# Mutating a minibinder against a Rieske domain protein

The target is a Rieske (2Fe-2S) domain-containing protein from Nitrososphaerota, possibly a single domain of it. Its binding site consists mostly of loops, which present both side chains and exposed backbone.

Target sequence: MRVRVCGAGDVPPGTMAGFRAGGRDLLVLNEGGRYHVVDDTCTHSGASLAAGALDGCTVRCGWHGAEFDCTTGRLSRFPARIPDLGSYPASEDAGGVFADLPDL

Starting binder, 92 residues: MSRYLRMLARILRLELEIIAILKATGNTEAYRVYVSLYPKYQALARRVAELERRGLQGTEEYRKIKKQVRNSLRSARAAREQFRAEAAALAQ

Folding the sequences together gives this model.
Amino acid sequence: MRVRVCGAGDVPPGTMAGFRAGGRDLLVLNEGGRYHVVDDTCTHSGASLAAGALDGCTVRCGWHGAEFDCTTGRLSRFPARIPDLGSYPASEDAGGVFADLPDL
Amino acid sequence: MSRYLRMLARILRLELEIIAILKATGNTEAYRVYVSLYPKYQALARRVAELERRGLQGTEEYRKIKKQVRNSLRSARAAREQFRAEAAALAQ
Repeated sequence: MRVRVCGAGDVPPGTMAGFRAGGRDLLVLNEGGRYHVVDDTCTHSGASLAAGALDGCTVRCGWHGAEFDCTTGRLSRFPARIPDLGSYPASEDAGGVFADLPDL
Repeated sequence: MSRYLRMLARILRLELEIIAILKATGNTEAYRVYVSLYPKYQALARRVAELERRGLQGTEEYRKIKKQVRNSLRSARAAREQFRAEAAALAQ
């Protein structure tokens, strides 16, 4: 299902922010004008990734530094094996930023 | 003691076990990571106790903490298993 996650301009280029949409905690990232949507919940600590750091397309959890790729949600760096983030196709139109979420 | 405080107590015990394994095996990078987590979990336990004492279990902050506690417990159990297996391999 396609859901609206946030308004146009809510996430400026080079930033990320957390939103609740479609019953999920989602992280919206704006990489140079290109939107990406992944899970906001770090798969190790459960902490909000929006409270962490963004460097290019690398999202780093603020609790213990697990790093994930913003386009795929894949774990890119951590000393223990933890699950990847869910990653969802994102789109933008005049009505805002949207994500394609799995059906219930 | 609440369910989430009991889960945090279990997380703290698991974290100490993990730290001991990592110290014994000389895994310096992982050791630094897990040592840094212990005081964060202690602070989280104090915050949970405060929110529950104040009757603030209906807040967004508490909802996120419940999710964090559940994920952390699962992850601590998995990490202990991983580091135990690695330690056993080094002993051979």

The site includes target T41 to A47, G62 to H64 and R77 to R81, plus D25 on a strand. The binder initially meets it with helices 2 and 3. All structures and outcomes here are computed predictions, untested by experiment. Each variant is made from, and compared with, the parent sequence, meaning the best design so far.

## N71I

What does N71I do in helix 3? It ranks higher and becomes the parent sequence. The asparagine rests against target G46, whereas isoleucine reaches both G46 and H44. Binder Y34 also gains contact with that histidine. A branched, nonpolar side chain probably covers this loop better than an amide, which is costly to bury without hydrogen bonds.

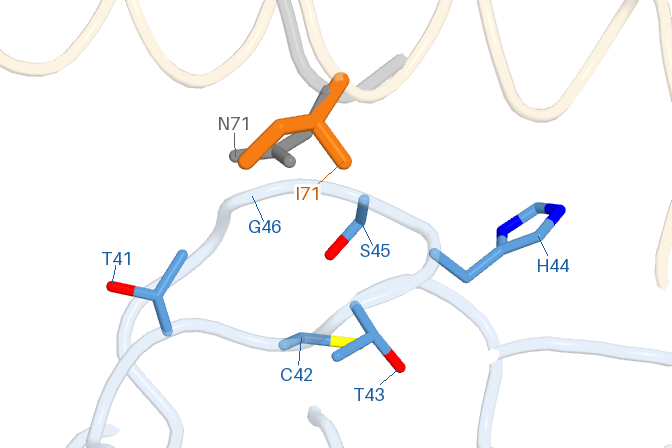
N71I beside target T41 to G46, with the old side chain gray, the new one orange and target residues blue. Dashes in these pictures mark polar contacts in a single prediction; the text follows the consensus of the predictions, so the two can differ.

## E15Y and A79D

How does the binder fare with E15Y and A79D? The pair is expected to help, and both are carried forward. In helix 3, A79 only grazes target A80, while D79 hydrogen-bonds to target H44. In helix 1, position 15 goes from no lasting contact to brushing the same histidine, and binder Y41 gains a hydrogen bond to target W63. A carboxylate suits a histidine ring NH, though neither mutation is tested alone.

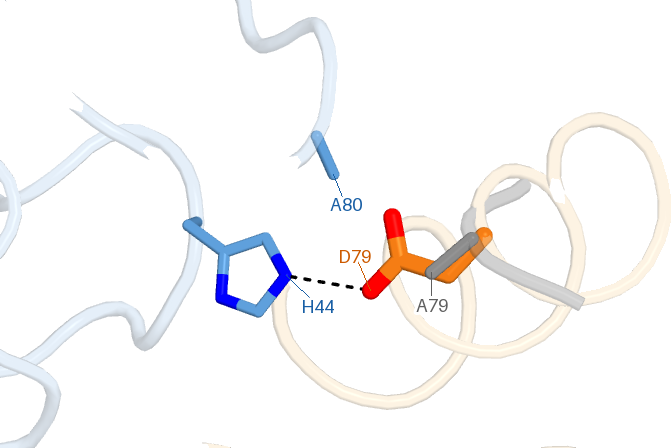
A79D with target H44 and A80.

## Y15L and S75T

What follows from Y15L with S75T? The variant ranks lower and is dropped. Threonine preserves serine's packing and backbone hydrogen bond with target H44, but L15 loses tyrosine's light touch there. Binder I71 also leaves that histidine, and binder Y41 loses its hydrogen bond to target W63. Either the missing ring or the added methyl group may disturb the fit.

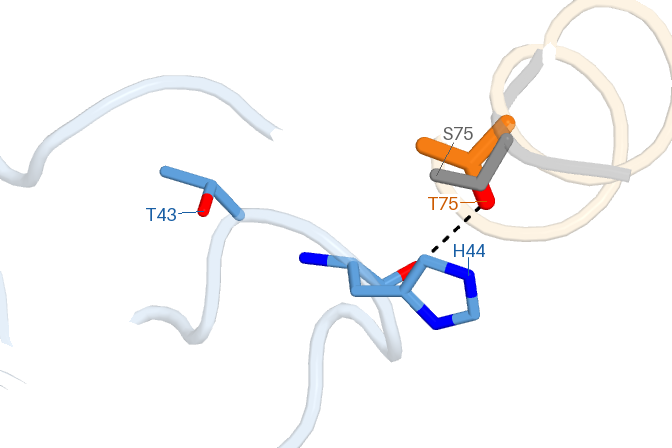
S75T with target T43 and H44.

## Y41F and Q68H

Does the interface favor Y41F and Q68H? Together they are predicted to destabilize the complex, so neither stays. F41 still lies against target W63 but lacks the hydroxyl that bonded to it. Position 68 trades contact with target G46 for packing on S45 and W63 and a hydrogen bond to the S45 backbone. These gains may not repay the lost hydroxyl, or histidine may itself fit poorly.

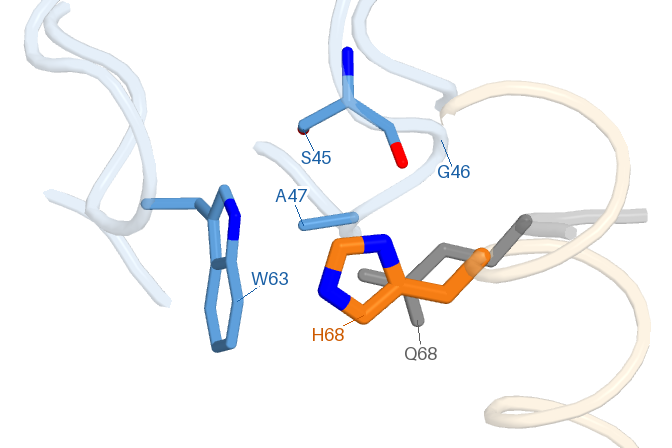
Q68H among target S45, G46, A47 and W63.

## P39G and E60R

What comes of P39G in helix 2 and E60R in helix 3? This variant ranks higher and is the new parent sequence. Neither position holds a steady target contact before or after, so contacts do not explain the gain. Removing proline may relax the helix. Arginine may also be more compatible with target D25, which lies near E60 in the starting design.

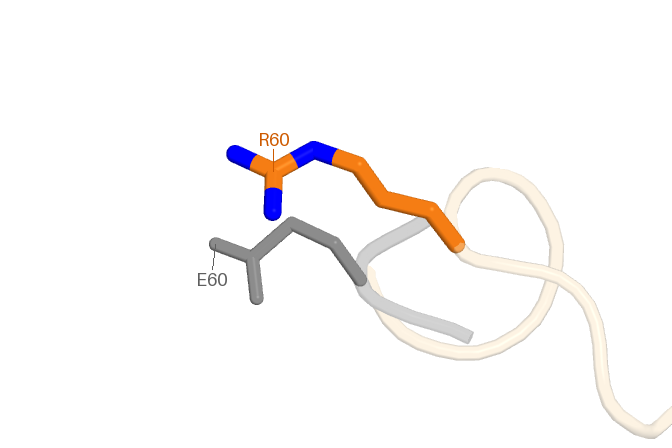
E60R, with no target residue close enough to draw.

## I71A and S75A

How does the complex respond to I71A and S75A? They are expected to hurt badly and are discarded. I71 covers target H44, S45 and G46, while A71 meets W63 instead. A75 still touches target H44 but has no hydroxyl for its backbone. Binder K67 loses its salt bridge to target D25 and its hold on T41, as binder Y34 and F83 gain contact with target P79. This pattern suggests that the whole binder shifts.

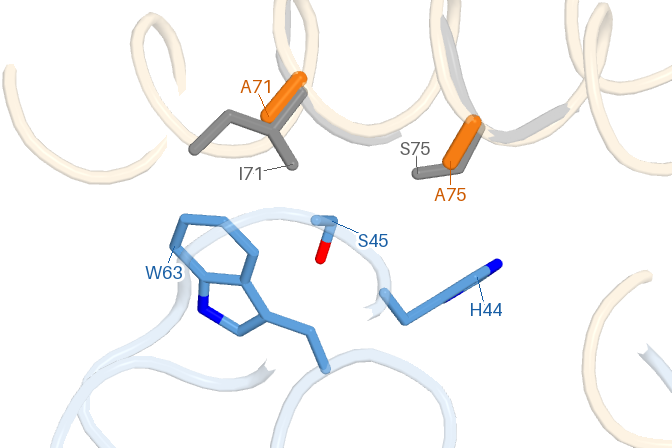
I71A and S75A with target H44, S45 and W63, the old binder laid onto the new pose.

## I71Q and D79K

What about I71Q with D79K? The variant ranks far lower, leaving the parent sequence unchanged. In the parent, I71 lies along target H44 to G46 and D79 hydrogen-bonds to H44. The variant cannot be placed reliably on the target, so its contacts are unknown. Plausibly, glutamine weakens the nonpolar cover, while lysine cannot accept a hydrogen bond as aspartate can.

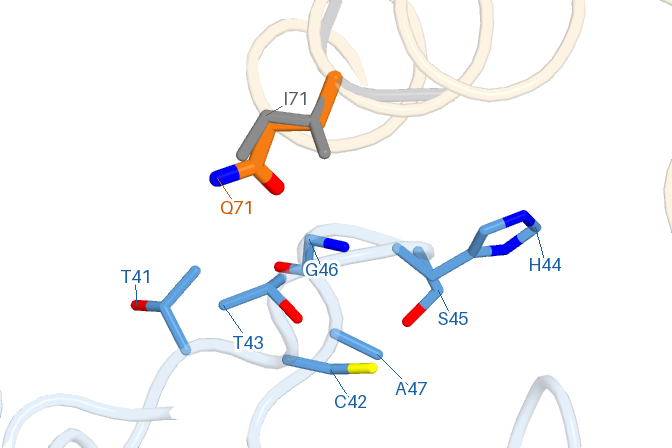
I71Q with target T41 to A47, the variant laid onto the earlier design's pose.

## L37K and Q82M

Where do L37K and Q82M leave the design? They are predicted to destabilize the complex severely and are not kept. K37 retains leucine's contacts with target W63 and H64 and adds a hydrogen bond to the W63 backbone. M82 touches target A80 and R81 but loses glutamine's bond to the R81 backbone. Binder Y41 also loses a hydrogen bond to target H64. Crowding a charge against the rings, removing the amide, or both could be responsible.

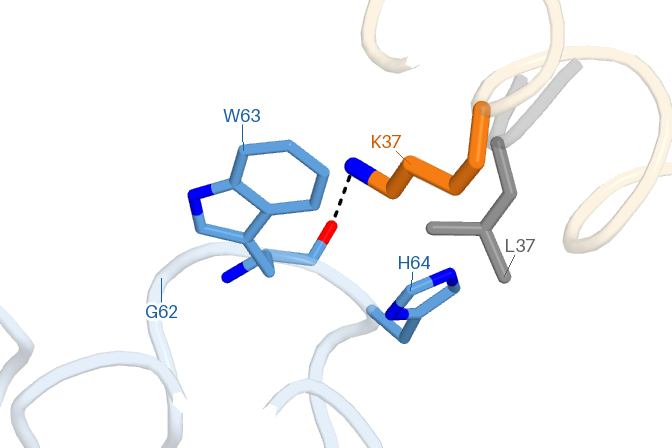
L37K beside target G62, W63 and H64.

## Y15F and F83Y

What happens when Y15F removes a hydroxyl and F83Y adds one? The result ranks lower and is set aside. Y15 skims target H44 and H64, whereas F15 makes no lasting contact. Y83 keeps the contact with target A80 and adds a hydrogen bond to the P79 backbone, while binder Y34 loses its packing against target F78. Both variants that replace Y15 fall behind, hinting that tyrosine matters, but each carries another mutation.

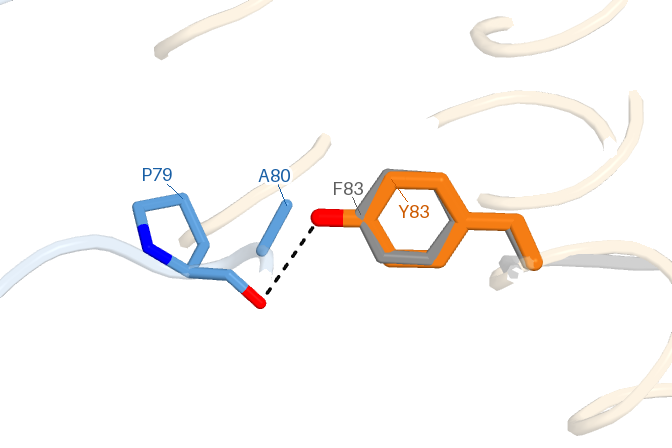
F83Y with target P79 and A80.

## V33I

Does V33I make a difference in helix 2? The ranking is essentially unchanged, so valine stays. Both side chains sit against target F78 and P79, and binder Q82 gains a hydrogen bond to the P79 backbone. Valine seems to supply enough nonpolar surface for this patch already.

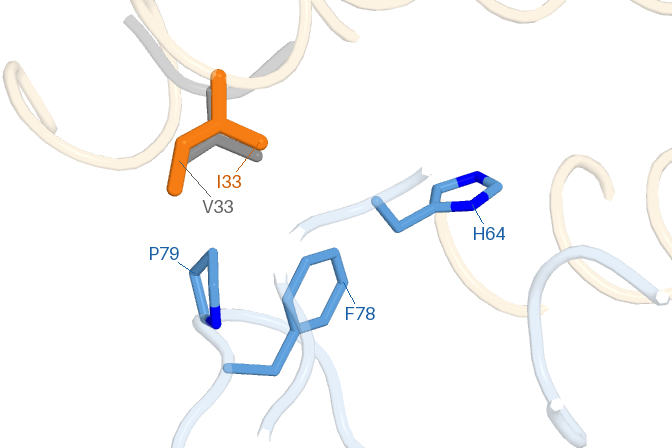
V33I with target H64, F78 and P79.

## R60E and K64L

What is the effect of R60E with K64L? It is expected to hurt, and the parent sequence stands. Neither binder position has a persistent target contact in either design, so direct contacts offer no explanation. Both mutations make helix 3 less positive, which might weaken longer-range attraction to target D25. That would agree with the earlier E60R variant, without isolating position 60.

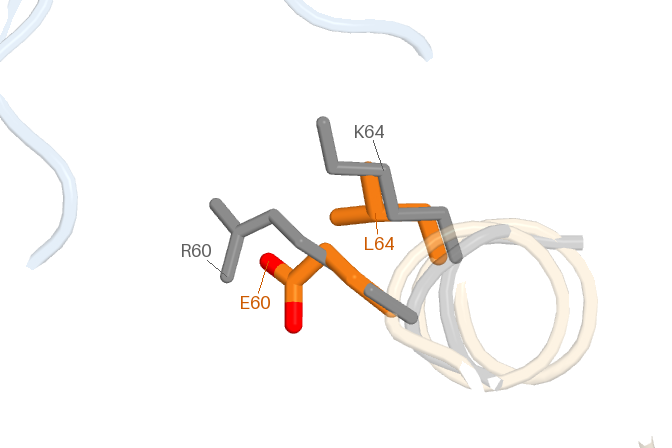
R60E and K64L, with no target residue near enough to show.

## L37G

How does L37G fare in helix 2? It ranks far higher and becomes the parent sequence. Leucine presses against target W63 and H64, while glycine only just reaches H64. Binder V33 moves from target P79 to H64, binder Q82 bonds to the P79 backbone, and binder F83 settles against that proline. Binder Y34 gives up packing on target F78, and binder Y41 its hydrogen bond to H64.

This single mutation accounts for the gain. Removing bulk probably lets the helices seat better around the target's rings, which also fits the poor showing of the variant with lysine here.

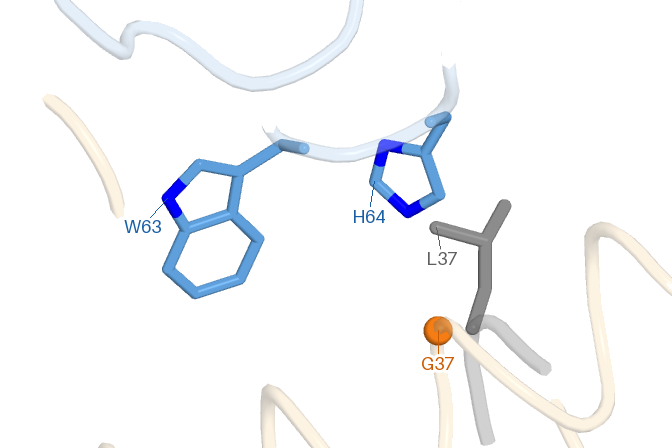
L37G beside target W63 and H64.

## E29W

What does E29W bring to helix 2? It is expected neither to help nor to hurt, and glutamate remains. The salt bridge to target R77 gives way to tryptophan packing across R77, F78 and P79, and binder V33 regains that proline. The added surface may roughly offset the lost charge pair.

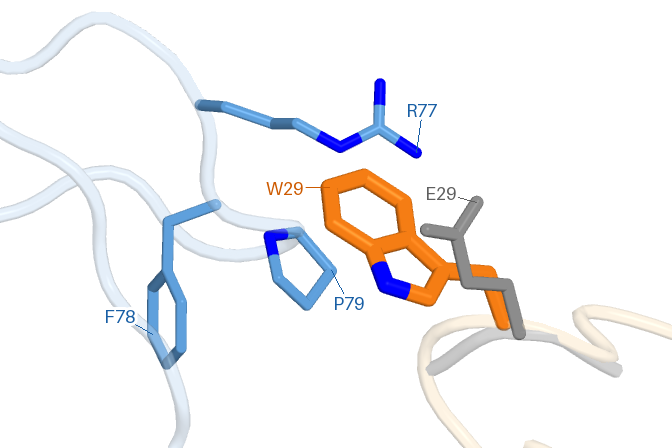
E29W with target R77, F78 and P79.

## L44Q

How does binder L44Q compare? It ranks about level and is not adopted. Glutamine lies against target W63 just as leucine does. Its methylene groups and flat amide can rest on an aromatic ring, so this contact apparently does not require a fully nonpolar side chain.

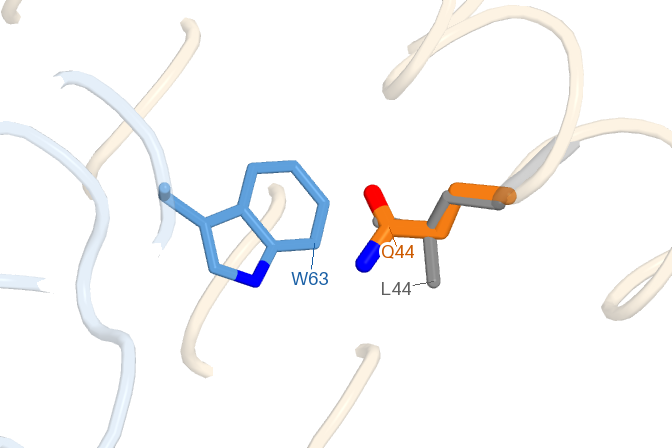
Binder L44Q beside target W63.

## Y34W

What changes with Y34W? The predicted stability is about the same, so tyrosine is retained. Light contacts with target H44, F78, P79 and A80 become firmer packing on F78 to A80, and binder Q68 bonds to the target S45 backbone. However, binder V33, I71 and F83 lose contact with target F78, S45 and A80, respectively. The larger ring seems to gain at its neighbors' expense.

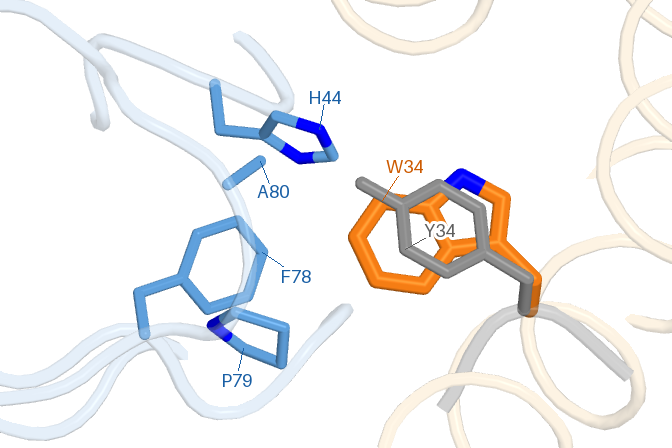
Y34W among target H44, F78, P79 and A80.

## V69I

Does V69I matter in helix 3? It leaves the ranking much as it was and is not carried forward. Neither valine nor isoleucine engages the target steadily, so the extra carbon probably has little influence on the interface.

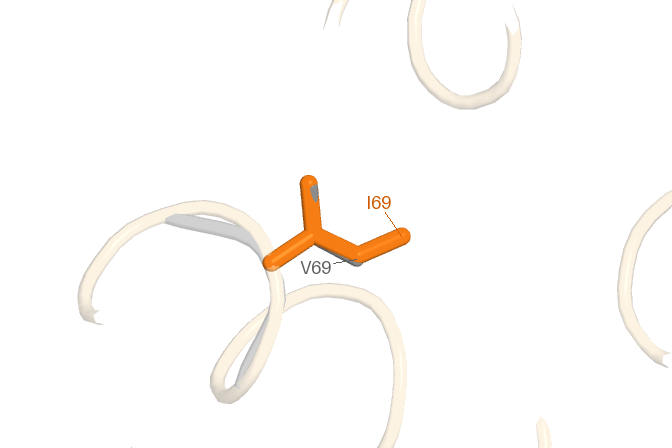
V69I, with no target residue within drawing range.

## S75D and Q82E

What results from S75D and Q82E? They are predicted to destabilize the complex greatly and are rejected. D75 stays against target H44 but loses serine's backbone hydrogen bond. E82 keeps the contacts with target A80 and R81, including the R81 backbone bond, but loses the bond to P79. Binder I71 and F83 also part from target S45 and P79, respectively. A likely cause is that carboxylates cannot donate hydrogen bonds to backbone carbonyls, though each mutation's share is unknown.

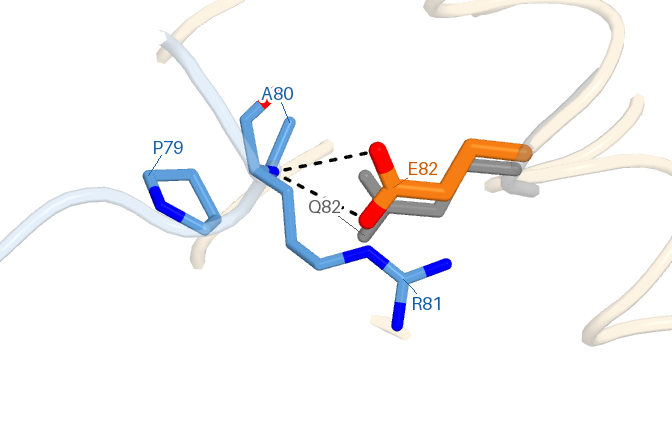
Q82E with target P79, A80 and R81.

## What this target wants from a binder

The best design is the L37G variant, which also carries E15Y, P39G, E60R, N71I and A79D. It ranks far higher than the start, and its interface is predicted with confidence.

Final sequence: MSRYLRMLARILRLYLEIIAILKATGNTEAYRVYVSGYGKYQALARRVAELERRGLQGTREYRKIKKQVRISLRSARADREQFRAEAAALAQ

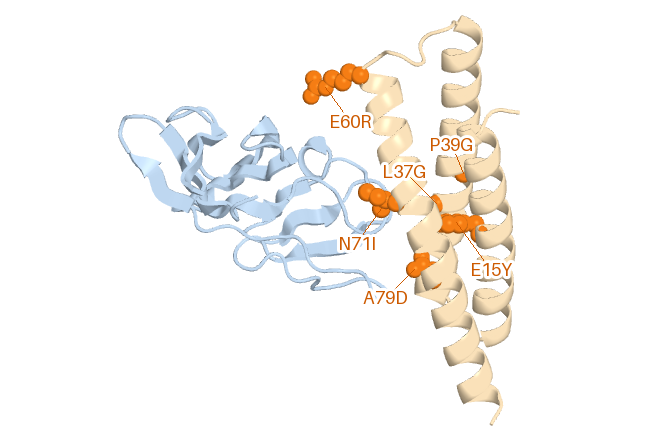
The final complex, with the target pale blue, the binder pale orange and side chains that differ from the start as orange spheres.

Along helix 3, the predictions favor a branched, nonpolar I71 over target S45 and G46, with a small hydroxyl at binder 75 and a carboxylate at binder 79 bonding to target H44. The amide of binder Q82, both donor and acceptor, suits the backbone of target P79 and R81, while binder F83 covers P79 and A80. Binder K67 pairs with target D25 and binder S72 bonds to the target S45 backbone, though neither is varied.

Along helix 2, the clearest preference is for glycine at 37, apparently leaving room for target W63 and H64. Binder V33, K40, Y41 and L44 surround those rings, and Y15 reaches from helix 1 to hydrogen-bond to the histidine. Larger side chains at binder 29, 33 and 34 are tolerated without benefit.

The predictions disfavor shrinking binder 71 or making it polar, placing acids at 75 and 82, placing lysine at 37 or 79, and removing positive charge at 60 and 64. Variants that lose the tyrosine at 15 or 41 also rank lower. These warnings all come from paired mutations, so they are less certain for any one position than the gains from N71I and L37G.